Interviewer: The target is a YceI family protein from Bdellovibrio sp., possibly just one domain of it: MKMFVASMLVTLGVSSAYAQSAMVDVVLNPMGDFKAKTTQVKGEATVKGDEVSAQNIVVNLKSLTTGVELRDKHTQKHLETTKFPEAVLVSATGKGGKGTGKIKIRGVEKEIAGTYKVQGKILSADFKLNLSDFGMTDINYMGVGVEDTVTLHVTVPVKAAN

The starting minibinder has 81 residues: SAEDERKARKLARKLLRYVEEHPGDLRNEQFRRVYEVARRFLEGDDEALVEYFGKRSRSELIRRFKYAIAAEYVFEDEDDD

Predicted starting complex, target first:
């Protein structure tokens, strides 16, 4: 039995050498999508029993890339990364695969809610936010616009509490 | 429409010029695929549109292609500077 698919899954497991990462799914209208990614994420989640928590998880927005240089430059402008170089998860708690927290982007702090999974020493979380809540509106080019709701996928290492 | 075709050709030429100065973006698979469709389209090879979008009317293929190229530039300010 050849395990070529399993080998690719093991290869994806090697990408866990990036124990911290952030990725944003951006959906366009009327059509299209892209991803913006970074591995410059600082901080850890704490697991205590069936509860999780995190404080001060910091994402370096200047390192965020869409894989296309022109798009990256304009993404930085919209995020105002010269003035606001970081996205910060100020605090978050979760239980039973669901969590809430507060995130600060472009100087604006908002509550968020989402889901998470702990697998080994890695916590993965997914949550949505609205770009307009953070002052990012009217993004379009030649009839293509950006859907207001984006999905964030974040992974951080887990530090067990005693 | 004729307007969609005019815009698609304009955007395709713009994309080809951009790649001449920024070939590194071709390492992005999504961007590279759109670039290759743009190049073939400008050469008169409309089959590239069918391969990328599937069988559709030519007008629908052109409209979708226009948006696909524009999506690679999203966030660019059009003549604002």

What does the site look like?

Designer: The target offers a helical stretch with Glu69, Leu70, Arg71, His74 and Lys77, and strand residues Leu28 and Asp33. Loops supply Pro30 to Gly32, Thr66 to Val68, and Tyr141 to Val144. Every structure here, and every gain, loss or tie, is a computational estimate rather than a measurement.

Interviewer: Say we put D25P into the binder. Asp25, in its second helix, rests against the target's Val68 and Glu69 and hydrogen-bonds to the Glu69 backbone, despite their like charges. Gain, loss, or no real change?

Designer: A large predicted loss, with no reliable placement on the target. Proline removes the nearby negative charge, but that backbone hydrogen bond probably matters more.

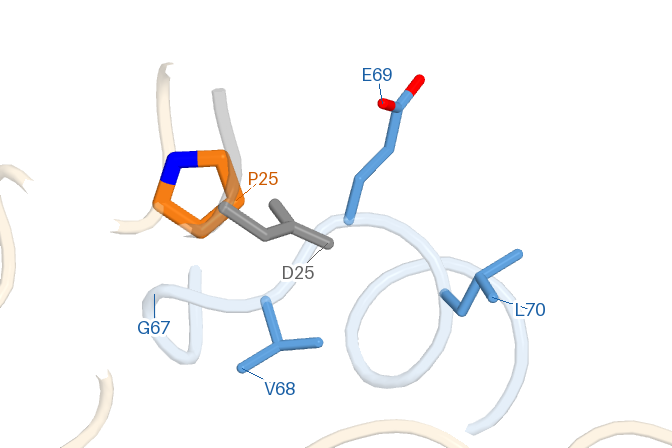
D25P near target Val68 and Glu69, with the old side chain gray, the new one orange and target residues blue. In every panel, a dashed line is a polar contact in that particular model; a bond that most other predictions lack is treated as absent in the text.

Interviewer: The binder's loop residue Phe75 lies against target Phe34, Arg71, His74, Thr75, His78, Ile139 and Val146. Should F75N bind worse than the best design so far?

Designer: Yes, it is predicted to be worse, and no convincing bound arrangement emerges. A small polar amide presumably cannot replace the ring's broad nonpolar surface.

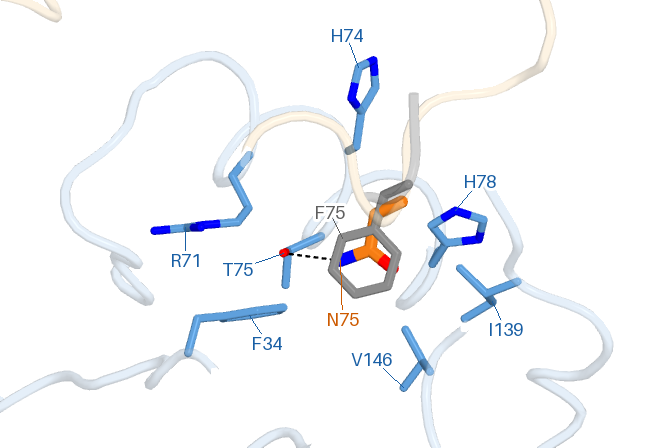
F75N with target Phe34, His74, His78 and Ile139.

Interviewer: Ala71, in the binder's fifth helix, only grazes target Leu28, Arg71 and Val144. Is A71M predicted to strengthen or weaken binding?

Designer: Neither; predicted binding stays about the same. The binder sits differently, with methionine against target Ile139, Asn140 and Tyr141 and a backbone hydrogen bond to His74. This seems to trade one fit for a comparable one, so alanine stays.

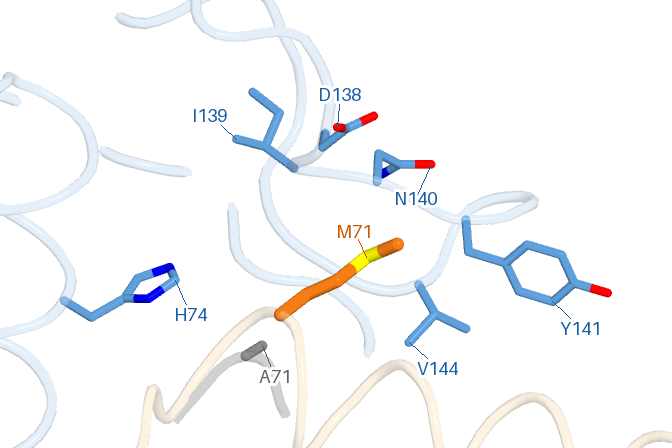
A71M with target His74, Ile139, Asn140 and Tyr141, the old binder laid onto the new pose.

Interviewer: In that same helix, Tyr67 covers the target's Pro30, Met31, Gly143 and Val144. Suppose we make Y67G: gain, loss, or little difference?

Designer: A predicted loss. Glycine only brushes target Val144, and the binder shifts. Its Val74 gains contact with target His74, but its Phe75 leaves target Phe34, Thr75 and His78. The tyrosine ring likely steadies the binder by bridging two target loops.

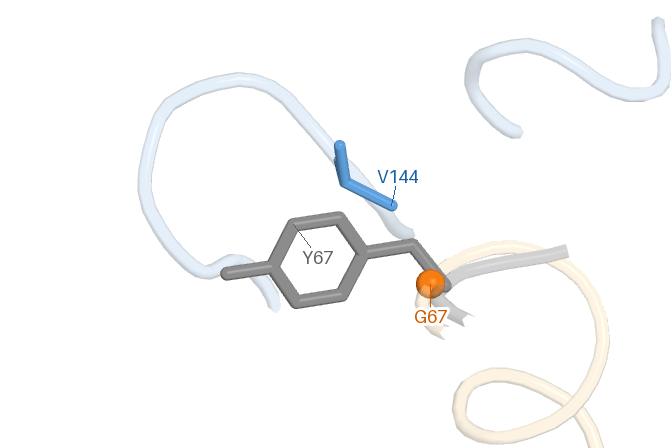
Y67G with target Val144, the old binder laid onto the new pose.

Interviewer: Asn28, in a binder loop, sits against target Gly67 and Val68. Would N28Y be expected to fall behind the best design so far?

Designer: Yes, it is predicted to bind worse, and its position on the target is uncertain. A bulky ring may not fit so close to that target loop.

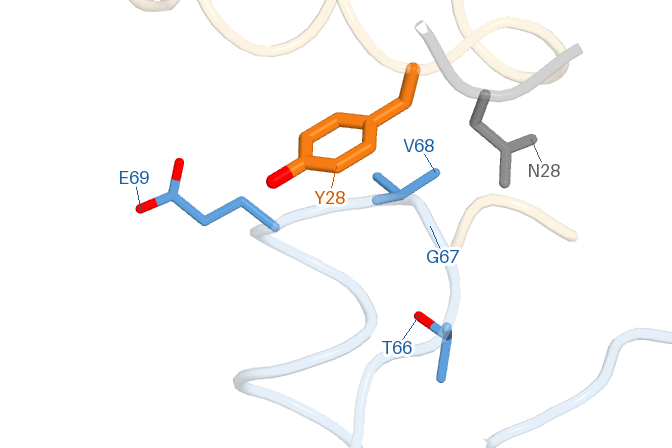
N28Y beside target Thr66, Gly67 and Val68.

Interviewer: The binder's loop residue Val74 touches target Leu28 and Val146. Does V74P strengthen or weaken predicted binding?

Designer: It is predicted to strengthen it, making this the best design so far. The binder shifts, and proline nestles against target Arg71, His74 and Tyr141, with a backbone hydrogen bond to His74. Binder Tyr18 gains contact with target Val68 and a hydrogen bond to the Glu69 backbone. In exchange, binder Lys14 and Tyr73 let go of target Tyr141, and binder Asn28 leaves target Val68. Proline's rigidity may hold the loop in a shape that suits this surface.

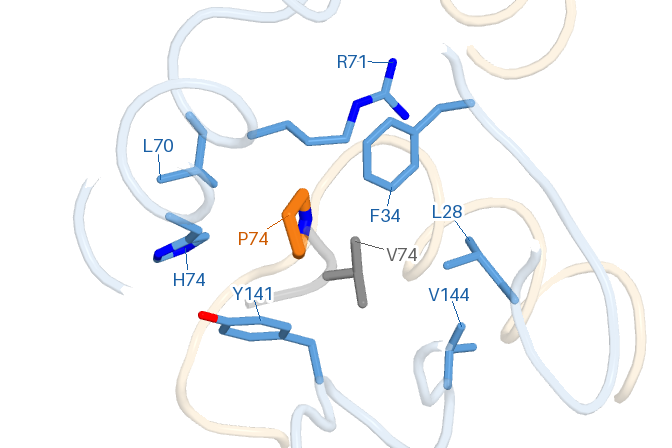
V74P among target Leu28, Arg71, His74 and Tyr141.

Interviewer: With Pro74 carried forward, say we add E72V. Glu72, in the binder's fifth helix, forms a salt bridge with target Arg71. Gain, loss, or no real change?

Designer: No real change in the prediction, so glutamate stays. Valine makes only glancing contact with target Val68 and Arg71. Binder Tyr18 loses its bond to the target's Glu69 backbone, and binder Tyr67 leaves target Gly143. However, binder Gln30 now hydrogen-bonds to target Arg71, which may compensate.

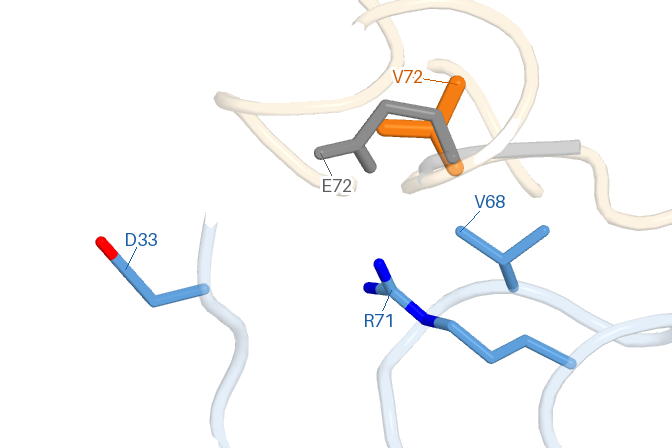
E72V with target Asp33, Val68 and Arg71.

Interviewer: Binder Asp25 still touches target Val68 and bonds to the backbone of Glu69. Should D25F bind worse than the best design so far?

Designer: Yes, far worse by prediction, with no trustworthy docking. Phenylalanine offers a nonpolar surface to the target's valine, but like proline, its side chain cannot hydrogen-bond. That again points to the polar contact.

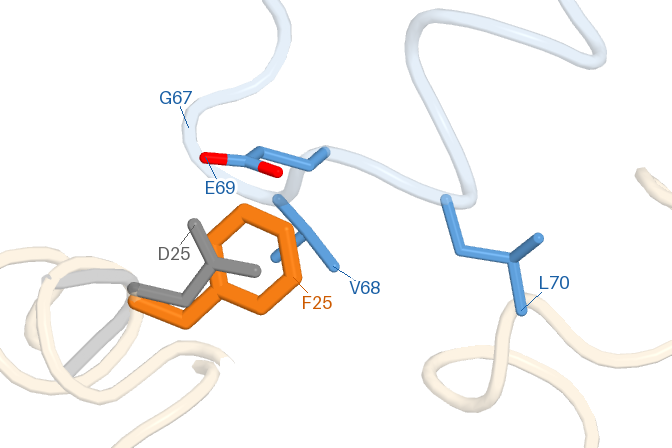
D25F near target Val68 and Glu69, the variant laid onto the earlier design's pose.

Interviewer: E72I replaces the binder's salt bridge to target Arg71 with isoleucine. Is that predicted to strengthen or weaken binding?

Designer: Neither; the prediction is about level, and the change is not kept. Isoleucine skims target Val68 and Arg71, and binder Tyr67 loses target Gly143. Binder Gln30 again bonds to target Arg71, so the salt bridge appears replaceable.

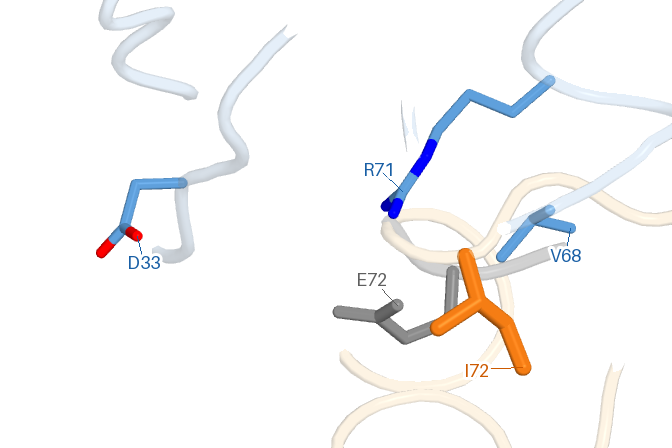
E72I with target Asp33, Val68 and Arg71.

Interviewer: Glu29, in the binder's third helix, has no lasting contact with the target. If we introduce E29F, is it a gain, a loss, or a tie?

Designer: A predicted loss. Phenylalanine finds no consistent partner either, so the contacts do not explain this result.

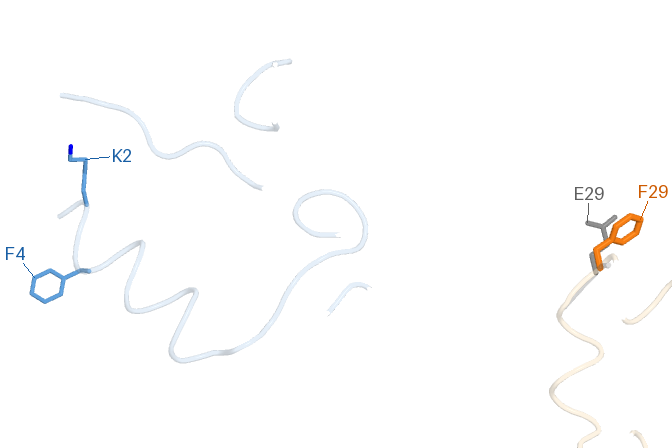
E29F with target Lys2 and Phe4.

Interviewer: E72K reverses the charge of the binder glutamate paired with target Arg71. Should this mutant bind worse than the best design so far?

Designer: Yes, predicted binding is worse. Lysine hardly reaches target Val68 and Arg71. Binder Tyr73 picks up target Val68 and binder Phe75 picks up target Leu70. But binder Tyr18 and Asp25 both lose target Val68, and Tyr18 loses its bond to the target's Glu69 backbone. Since uncharged replacements are tolerated, repulsion from the arginine is a plausible cause.

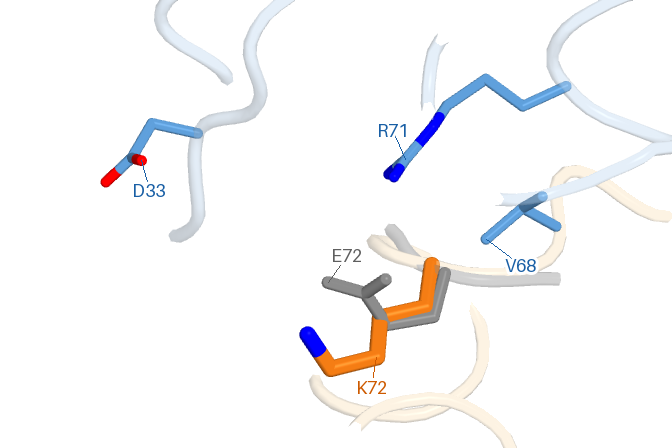
E72K with target Asp33, Val68 and Arg71.

Interviewer: Tyr73, in the binder loop just before Pro74, leans on target Leu70. Is Y73A predicted to strengthen or weaken binding?

Designer: It is predicted to strengthen it greatly, and Y73A/V74P becomes the best design so far. Alanine scarcely meets target Leu70, while binder Phe75 moves onto that leucine. Removing the tyrosine probably clears room for a better placed ring.

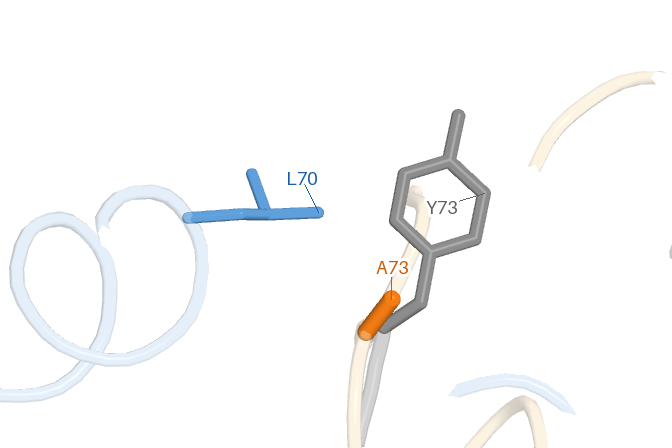
Y73A beside target Leu70.

Interviewer: In that design, binder Phe75 rests on target Leu70 and Met142. Say we make F75I. Gain, loss, or no real change?

Designer: A large predicted loss. Isoleucine lies against target His74 instead. Farther away, binder Asn28 loses a hydrogen bond to the target's Thr66 backbone, and binder Arg64 leaves target Met31. With asparagine also unfavorable here, the position seems to need the ring's size and flat shape, beyond simply being nonpolar.

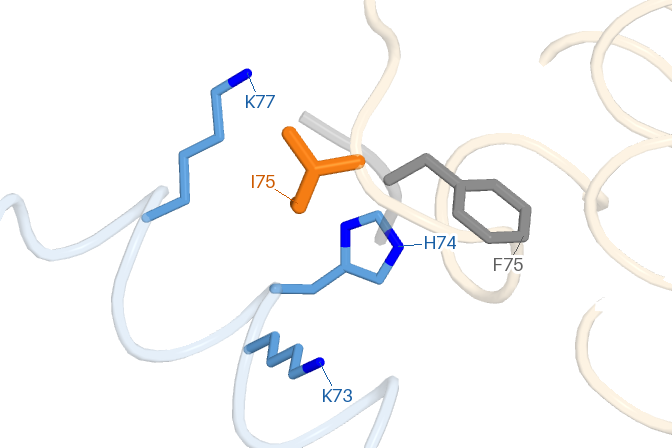
F75I with target Lys73, His74 and Lys77, the old binder laid onto the new pose.

Interviewer: Binder Asp25 touches target Val68 and Glu69 and keeps its bond to the Glu69 backbone. Would D25Y be expected to trail the best design so far?

Designer: Yes, by a wide predicted margin, and no dependable complex emerges. Tyrosine can hydrogen-bond, but its hydroxyl sits at the far end of a large ring. All three replacements suggest that this spot needs a short polar side chain.

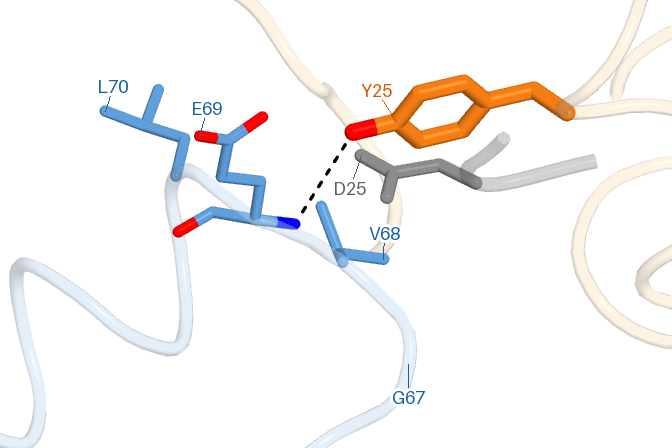
D25Y near target Val68, Glu69 and Leu70.

Interviewer: Binder Ala73 makes only faint contact with target Leu70. Does A73Q strengthen or weaken predicted binding?

Designer: It is predicted to weaken it sharply. Glutamine reaches target Arg71, His74 and Tyr141, but binder Pro74 loses target Leu70 and binder Phe75 loses target Met142. Like tyrosine, a longer side chain here seems to keep its neighbors from their best positions.

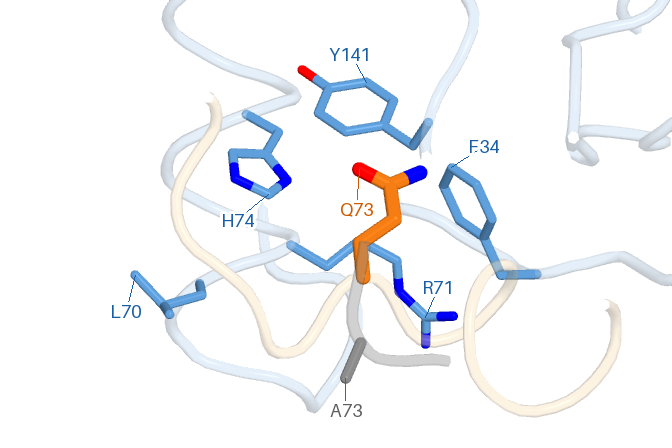
A73Q with target Leu70, Arg71, His74 and Tyr141.

Interviewer: Which design comes out best overall?

Designer: The one carrying Y73A/V74P, with a confidently modelled interface and far better predicted binding than the start: SAEDERKARKLARKLLRYVEEHPGDLRNEQFRRVYEVARRFLEGDDEALVEYFGKRSRSELIRRFKYAIAAEAPFEDEDDD

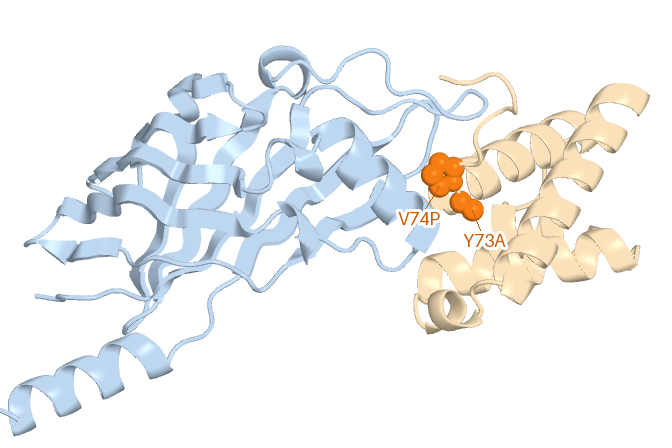
The final complex, target pale blue and binder pale orange, with the side chains changed from the start as orange spheres.

Interviewer: What does this target want from a binder?

Designer: The predictions favor a small residue at binder position 73, proline at 74 and an aromatic ring at 75. Together these let the loop cover target Leu70, Arg71, His74, Tyr141 and Met142. They also favor the short, polar Asp25 bonding to the target's Glu69 backbone, a compact Asn28 beside target Thr66 and Gly67, and the Tyr67 ring spanning target Met31 and Val144.

Binder Tyr18 on target Val68 and Leu70, and binder Glu76 paired with target Lys77, also line the modelled interface, though no mutant probes them. Binder position 71 tolerates methionine, and 72 accepts glutamate or a branched nonpolar side chain.

On the binder, the predictions argue against a positive charge at 72, long side chains at 73, giving up the rings at 67 or 75, proline at 25, and aromatics at 25, 28 or 29.